# Antibody changes against a Treponema HTH deoR-type domain-containing protein

A helical glutamate, met by paired antibody arginines, was the most distinctive residue of the site on this HTH deoR-type domain-containing protein from Treponema. All structures, and all gains or losses in binding, were computed rather than measured.

Target sequence: MKKLNAQERVFEIIELLYAHQVSGLNNKELATLLKTTEANVCRDMAVFERYGYVARNSQYRWRLSPKFGGIAGHIMRAFQQAKLEIAREEAEYASAMQ

Starting antibody Fv: VH: EVQLVESGGNLVQPGGSLRLSCEVSGFTLGQAAMSWVRQAPGQGLEWLSIIRPFGRTYYAESVKDRFTISRPDSKNTLYLQMNSLRAEDTGTYFCARVDLLLRYAMAVWGQGTTVTVSS VL: DIQMTQSPSSLSASVGDRVTITCQASQDIDDDLNWYQQKPGKAPKLLIYGATNLHTGVSSKFSGSGSGTHFTLTISSLQPEDIATYYCQQNDDYPWSFGGGTKVEIK

Predicted structure:
């Protein structure tokens, strides 16, 4: 894996944590896999944690936060609500056509 | 124990299509990075494709737009759909598990399935 | 795209010889270089990953070295069971690529 800039590391960290969601990864493992310093990983993970996108497991290793599930759920509910509103609007036009 | 078993290799005519399967056991495929590699008779190894944990895919130029790697969530099987087959696609096709903790090395291999493309 | 050039393409050595196989990348690939062994009629087997790391269960007679563009695989004492074709492979950037292989035989 070629060296990543800080923005690219964000996306690779998400993929690595997804692939190890049960066991998690620590900063040393992440630094090795990302070909960067533990200092960089520490800064990266501090930002992830501050925004609520990662959490530690019971062994104090990083994993993706349940916030990812919440975001997906909200998006799906928003589409369902949009479908219902479109159907309601169509019914209003159909009623006016009588 | 992790095992990979390829199947679906056959004799096909040029321009034909074939789907290879790689059945996995000993792990759940859905988060695994997986790769296909082929070897023409008497020739070296040629990397063909990878599917990454989030489902991003990459291909060798020689097969891009003709081959599709996939792993449907409902199955524990990796596929390689091969379209517009050519004589140069003849060879043994291996699936391999890519191990992220081994720096993305291809750590576990199947024994291969043979594809012959001839008129 | 990254081309991998292996040398020699074949070699013949005596039992007990130290064998060195080289691999050169067309651009800097850091240490993103793996070595595989393939015996006739068999699937490839991972030997070395990340240029220097011996994979679990692989004999310590194998060692890897190098970084950047020049890499070597060394077999410290060649034995009949080491008759195989050896491949380097870069996984620094897509598409991944193998070297042409080095066929090792015993005199």
């Amino acid at each position: 894996m070629k060296k990543l800039n800080a923005q690219e590391r964000v996306f690779e960290i998400i993929e690595l944590l997804y692939a190890h969601q049960v066991s998690g990864l620590n900063n040393k493992e992440l630094a090795t896999l990302l070909k960067t310093t533990e200092a960089n990983v520490c800064r990266d993970m501090a930002v992830f944690e501050r925004y609520g996108y990662v959490a530690r497991n019971s062994q104090y290793r990083w994993r993706l936060s349940p916030k990812f599930g919440g975001i997906a759920g909200h998006i799906m509910r928003a589409f369902q609500q949009a479908k219902l509103e479109i159907a309601r609007e169509e019914a209003e036009y159909a009623s006016a056509m009588q | 124990e992790v095992q990979l078993v390829e199947s679906g290799g056959n004799l096909v005519q040029p321009g034909g299509s074939l789907r290879l399967s790689c059945e996995v056991s000993g792990f759940t495929l859905g988060q695994a990075a997986m790769s296909w590699v082929r070897q023409a008779p008497g020739q070296g190894l040629e990397w063909l494709s990878i599917i990454r944990p989030f489902g991003r895919t990459y291909y060798a130029e020689s097969v891009k737009d003709r081959f599709t790697i996939s792993r449907p969530d409902s199955k524990n099987t990796l596929y390689l759909q091969m379209n517009s087959l050519r004589a140069e696609d003849t060879g043994t096709y291996f699936c391999a598990r890519v191990d992220l903790l081994l720096r993305y090395a291809m750590a576990v291999w199947g024994q291969g399935t043979t594809v012959t493309v001839s008129s | 795209d990254i081309q991998m050039t292996q040398s020699p393409s074949s070699l013949s050595a005596s039992v007990g010889d130290r064998v060195t196989i080289t691999c050169q990348a067309s651009q800097d690939i850091d240490d993103d270089l793996n070595w595989y062994q393939q015996k006739p009629g068999k699937a490839p087997k991972l030997l070395i990953y990340g240029a220097t790391n011996l994979h679990t269960g692989v004999s310590s007679k194998f060692s890897g070295s190098g970084s950047g563009t020049h890499f070597t695989l060394t077999i410290s004492s060649l034995q009949p069971e080491d008759i195989a074709t050896y491949y380097c492979q870069q996984n620094d950037d897509y598409p991944w690529s193998f070297g042409g292989g080095t066929k090792v035989e015993i005199k």

Numbering runs sequentially along each chain. Antibody residues are marked HC (heavy chain) or LC (light chain), and unmarked residues belong to the target. The HC loops lay over the helical stretch from E12 to A19, including that glutamate, E15. The LC loops faced M1, K2 and K35. Each trial began from the current lead, initially the starting antibody.

## 1. LC position 92

D was changed to L at LC position 92, in CDR-L3, where the backbone hydrogen-bonded to K2. Predicted binding held, and the change was not kept. Leucine preserved that bond and packed against K2, but HC Q31 lost its bond to Y18. The aspartate's charge appeared dispensable.

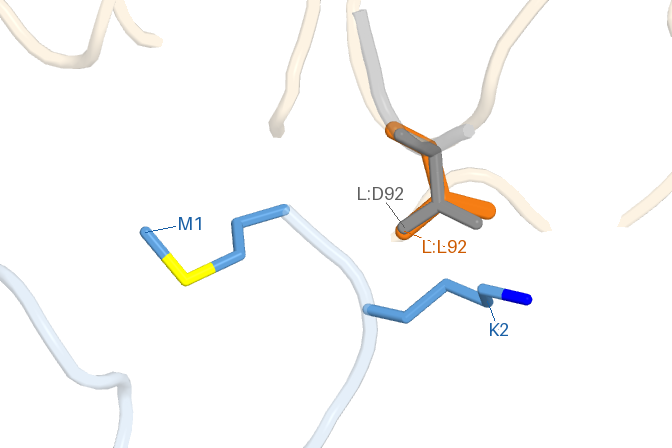
D to L at LC position 92 beside M1 and K2, with the old side chain gray, the new one orange and target residues blue. Each close-up shows one of several predicted models, with close polar atoms joined by dashes; a bond that most other predictions lack is treated as absent in the text.

## 2. HC position 103 and LC positions 30 and 93

The changes were R to H at HC position 103, D to Y at LC position 30 and D to N at LC position 93. The arginine lay near the like-charged K35, while the aspartates formed salt bridges with K35 and K2, respectively. The variant's modelled grip was far looser, and it was discarded. No reliable pose emerged, so the lost charge pairing was only a plausible cause.

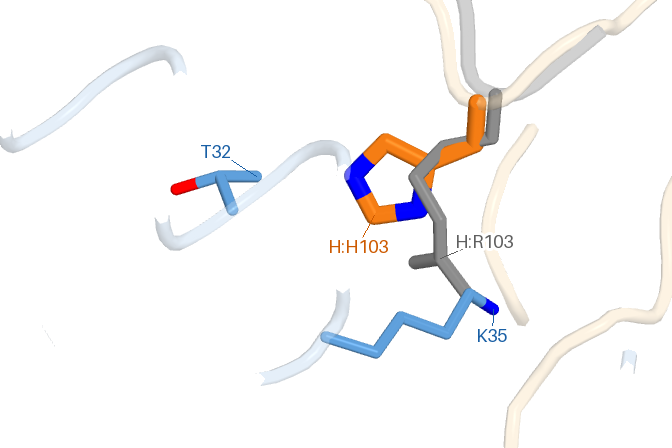
R to H at HC position 103, with T32 and K35.

## 3. HC position 100 and LC position 92

L became Y at HC position 100, in CDR-H3, and D became W at LC position 92. The leucine had packed against L16 and H20, and the aspartate's backbone had bonded to K2. The variant showed improved predicted binding and became the current lead. Tyrosine additionally reached A19, while tryptophan kept the backbone bond and covered M1, K2 and K35. The broad rings probably buried more surface, although their contributions could not be separated.

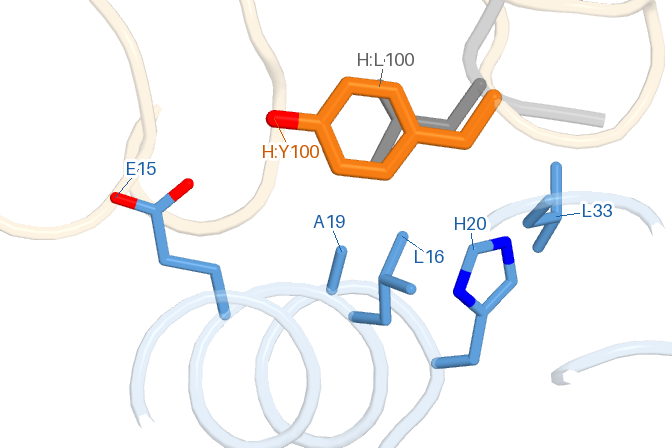
L to Y at HC position 100, with E15, L16, A19 and H20.

## 4. HC positions 52 and 104

R became F at HC position 52, and Y became H at HC position 104. The arginine had formed salt bridges with E12 and E15, while the tyrosine packed against M1 and hydrogen-bonded to E12. Predicted binding worsened, and the lead stood. Both replacements only grazed the target, probably leaving the glutamates short of partners.

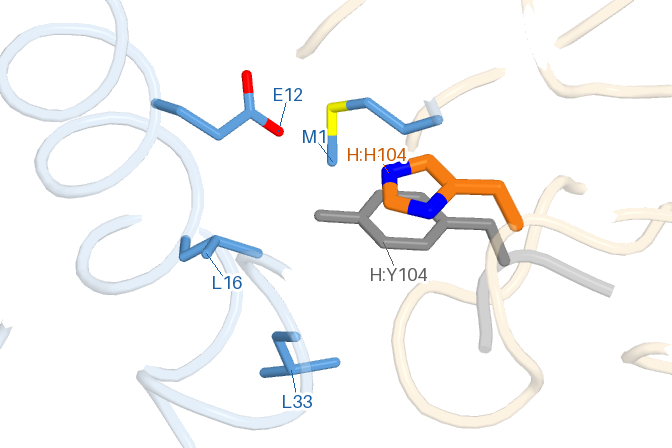
Y to H at HC position 104, with M1, E12, L16 and L33.

## 5. HC position 54

F was changed to L at HC position 54, in CDR-H2, where the ring rested on I14, E15 and Y18. The expected grip was tighter, and this variant became the current lead. Leucine kept that packing and added a backbone hydrogen bond to E15, while HC Y104 bonded to the backbone of L33. The smaller side chain may have let the loop settle better against the helix.

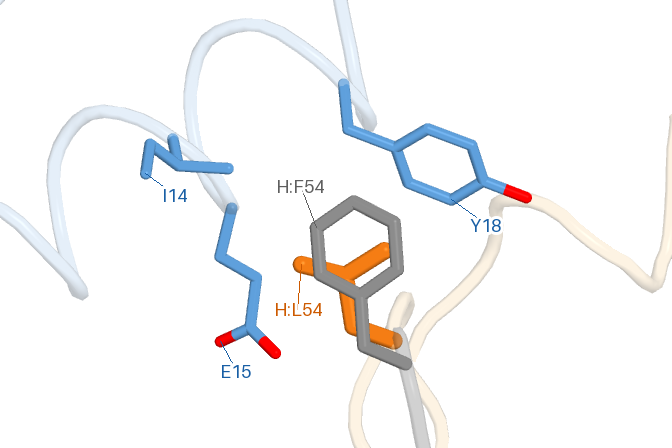
F to L at HC position 54, with I14, E15 and Y18.

## 6. HC position 53 and LC positions 32 and 93

The changes were P to D at HC position 53, D to E at LC position 32 and D to S at LC position 93. The proline had packed against E15, Y18 and A19. LC D32 had bonded to the M1 backbone and paired with K35, and LC D93 had paired with K2. The variant showed sharply reduced predicted binding and was dropped. LC E32 preserved its bonds, but serine lost the K2 salt bridge, and HC D53 no longer packed against E15, which may have repelled it.

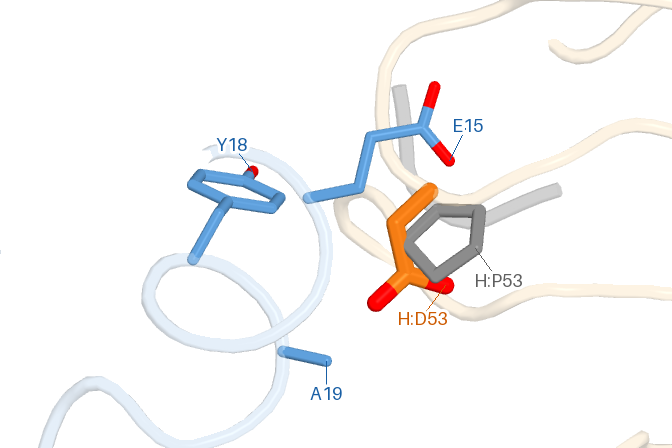
P to D at HC position 53, with E15, Y18 and A19.

## 7. HC position 107

A was changed to G at HC position 107, a CDR-H3 residue without stable target contact. Computed binding held, and alanine was retained. Glycine also stayed clear of the target, so the methyl group apparently mattered little.

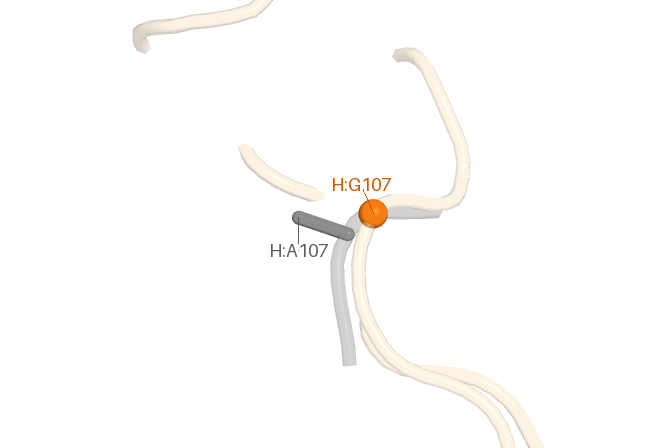
A to G at HC position 107, with no target residue close enough to draw.

## 8. HC position 53 and LC position 32

P became W at HC position 53, which packed against E15, Y18 and A19, and D became V at LC position 32, which bonded to M1 and K35. The modelled grip was looser, and neither change was kept. Tryptophan maintained the packing and gained a backbone bond to E15, but HC Q31 lost its bond to Y18. Valine touched M1 and K35 without bonding to either. Crowding or the lost polar contacts could have been responsible.

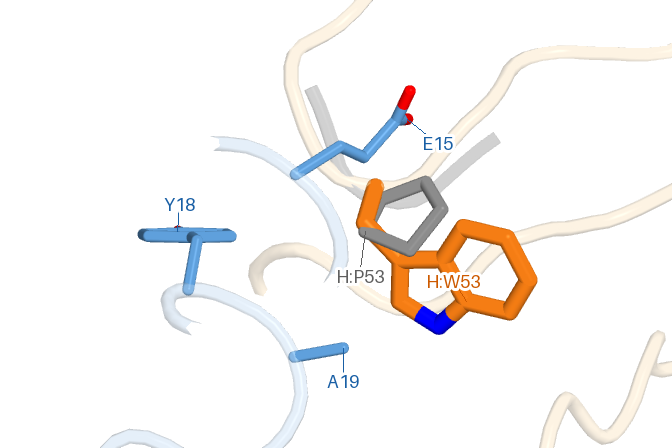
P to W at HC position 53, with E15, Y18 and A19.

## 9. HC position 101 and LC position 91

L became R at HC position 101, which packed against H20, and N became Y at LC position 91, which only brushed M1. The variant showed essentially unchanged predicted binding and was not adopted. Arginine scarcely reached H20, while the tyrosine's backbone bonded to that of M1. The effects were perhaps small or offsetting.

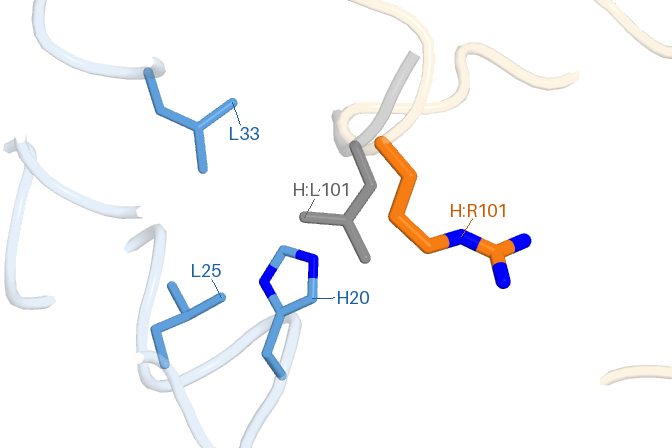
L to R at HC position 101, with H20, L25 and L33.

## 10. HC positions 54 and 103 and LC position 32

The changes were L to F at HC position 54, R to K at HC position 103 and D to G at LC position 32. The leucine had contacted I14, E15 and Y18, the arginine lay near K35, and the aspartate bonded to M1 and K35. Predicted binding worsened, leaving the lead in place. Phenylalanine lost the backbone bond to E15, lysine preserved the like charge, and glycine made no lasting contact. Reversing trial 5 and removing the aspartate probably both contributed.

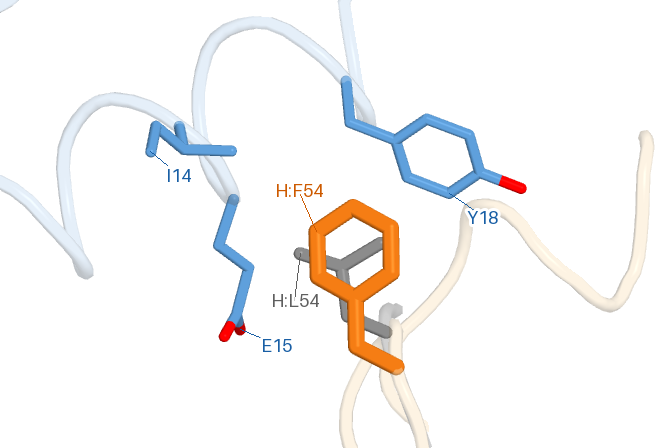
L to F at HC position 54, with I14, E15 and Y18.

## 11. LC position 91

N was changed to I at LC position 91, in marginal contact with M1. The computed grip was no tighter or looser, and asparagine stayed. A backbone bond to M1 formed, and LC Y94 and LC W96 packed against that methionine. These added contacts did not explain the flat result.

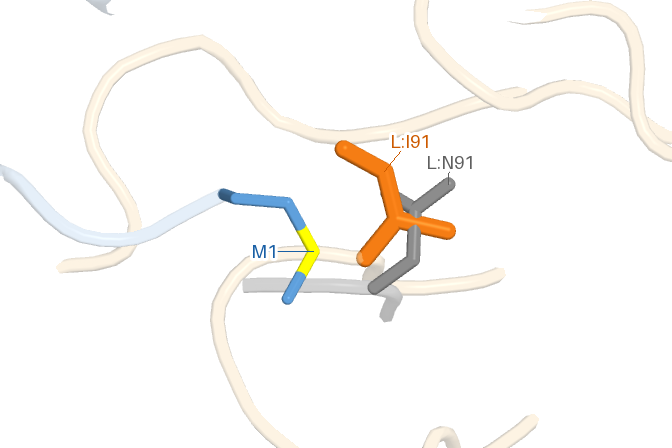
N to I at LC position 91, with M1.

## 12. HC position 53 and LC position 91

P became K at HC position 53, against E15, Y18 and A19, and N became T at LC position 91, at the edge of M1. The variant showed reduced predicted binding and was set aside. Both new residues made backbone bonds, to E15 and M1 respectively, but HC G30 and HC Q31 lost theirs to Y18. Since LC position 91 had tolerated other changes, the long lysine was the likelier cause.

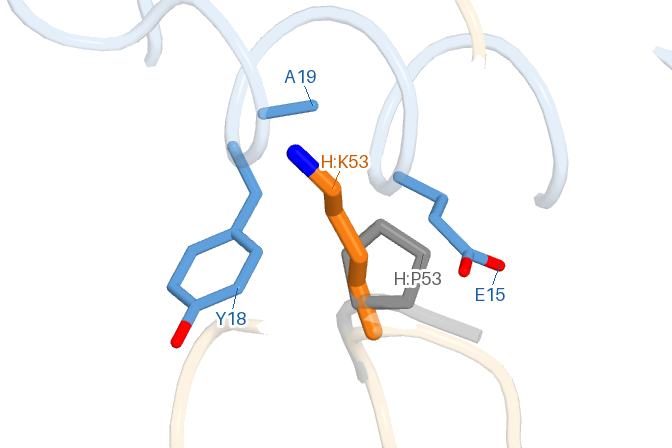
P to K at HC position 53, with E15, Y18 and A19.

## 13. HC positions 31, 52 and 54

The HC changes were Q to P at position 31, R to H at position 52 and L to F at position 54. Glutamine had bonded to the Y18 backbone, arginine had paired with E12 and E15, and leucine had contacted I14, E15 and Y18. Modelled binding worsened, and the lead was retained. Proline only packed against Y18, histidine formed no salt bridge, and phenylalanine again lacked the E15 backbone bond. Any of these losses could have contributed.

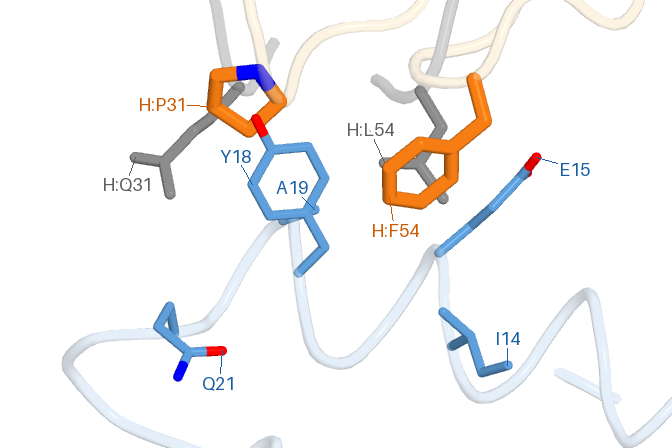
L to F at HC position 54 and Q to P at HC position 31, with I14, E15, Y18 and A19.

## 14. HC positions 30 and 100 and LC position 30

The changes were G to K at HC position 30, Y to F at HC position 100 and D to F at LC position 30. Glycine's backbone had bonded to Y18, tyrosine had bonded to E15 and packed against L16 and H20, and aspartate had paired with K35. The expected grip was looser, and the variant was dropped. HC F100 kept the packing, but each position lost its polar interaction, which probably accounted for the decline.

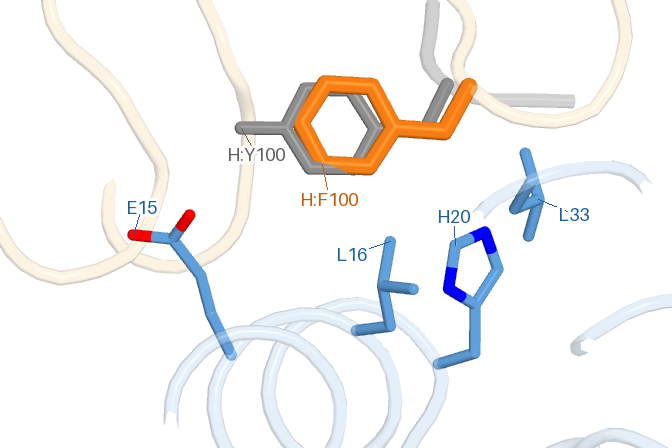
Y to F at HC position 100, with E15, L16 and H20.

## 15. HC positions 53, 101 and 103

The HC changes were P to A at position 53, L to M at position 101 and R to L at position 103. Proline had packed against E15, Y18 and A19, leucine had touched H20, and arginine lay near K35. The variant showed improved predicted binding and became the current lead. Alanine's backbone bonded to E15 in place of that of HC L54, and methionine extended from H20 to L25 and E29. HC L103 merely skimmed T32 and L33 but removed the like charge. Better fit and less repulsion may both have helped.

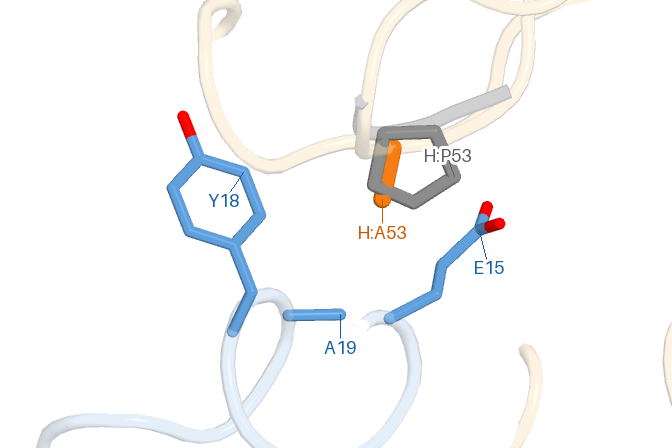
P to A at HC position 53, with E15, Y18 and A19.

## 16. HC positions 31, 52 and 100

The HC changes were Q to K at position 31, R to K at position 52 and Y to W at position 100. Glutamine had bonded to Y18, arginine had bridged E12 and E15, and tyrosine had bonded to E15 while covering L16, A19 and H20. Predicted binding worsened greatly, and the lead stood. HC K31 lost the Y18 bond, HC K52 paired only with E12, and tryptophan made no bond to E15. Positive charge and aromatic bulk were apparently insufficient without the right bonding geometry.

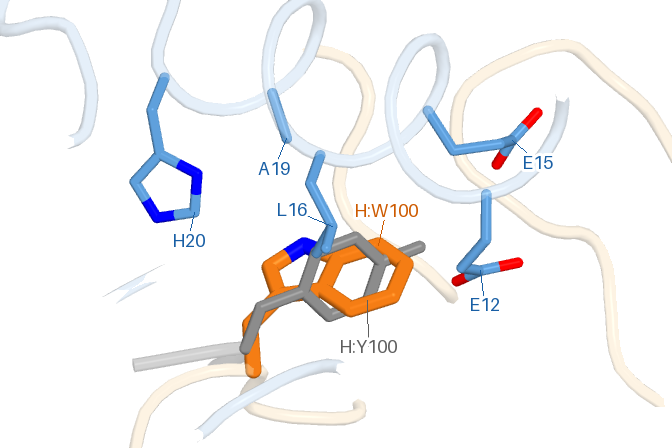
Y to W at HC position 100, with E12, E15, L16, A19 and H20.

## 17. HC positions 54 and 100 and LC position 92

The changes were L to F at HC position 54, Y to L at HC position 100 and W to Y at LC position 92. The old residues had covered, respectively, I14, E15 and Y18; E15, L16, A19 and H20; and M1, K2 and K35. The modelled grip was far looser, and the variant was discarded. HC F54 packed as leucine had, but HC L100 reached only L16, and LC Y92 missed K35. The changes probably undid much of the gain from trials 3 and 5.

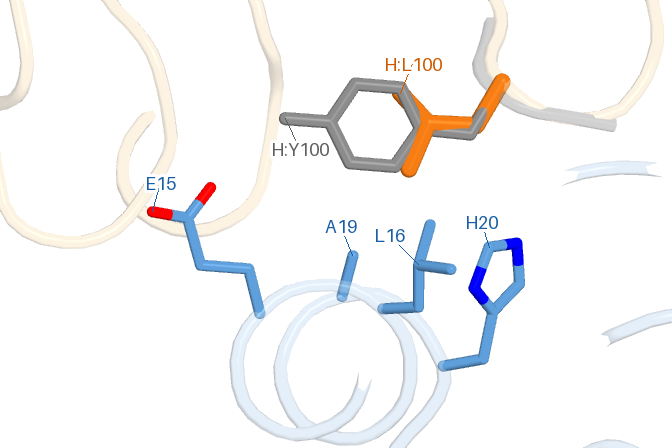
Y to L at HC position 100, with E15, L16, A19 and H20.

## The resulting design and the target's preferences

The best design came from trial 15 and carried HC A53, HC L54, HC Y100, HC M101, HC L103 and LC W92. Its predicted binding was far better than that of the starting antibody, with moderate confidence in the modelled interface.

Final antibody Fv: VH: EVQLVESGGNLVQPGGSLRLSCEVSGFTLGQAAMSWVRQAPGQGLEWLSIIRALGRTYYAESVKDRFTISRPDSKNTLYLQMNSLRAEDTGTYFCARVDYMLLYAMAVWGQGTTVTVSS VL: DIQMTQSPSSLSASVGDRVTITCQASQDIDDDLNWYQQKPGKAPKLLIYGATNLHTGVSSKFSGSGSGTHFTLTISSLQPEDIATYYCQQNWDYPWSFGGGTKVEIK

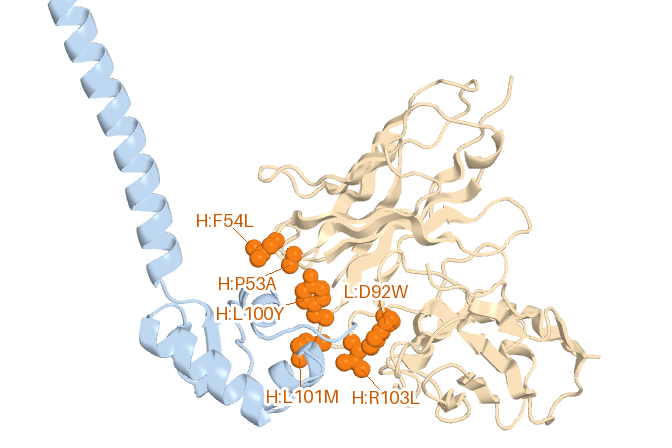
The final complex, with the target pale blue, the antibody pale orange and side chains that differ from the start as orange spheres.

Most changes were tested in groups, so individual preferences remained inferences. Along the helix, the predictions favored arginine at HC position 52 to bridge E12 and E15, and tyrosine at HC position 100 to combine an E15 hydrogen bond with packing on L16, A19 and H20. They favored a small residue at HC position 53 and leucine over phenylalanine at HC position 54, with HC G30 and HC Q31 bonding to Y18. Methionine at HC position 101, an uncharged residue at HC position 103 and tyrosine at HC position 104 completed the preferred heavy chain.

Around M1, K2 and K35, the predictions favored tryptophan at LC position 92 amid aspartates at LC positions 30, 31, 32 and 93, although LC D31 was never varied. They argued against removing those acidic partners, placing bulk or charge at HC position 53, or trading away the polar contacts to E15 and Y18.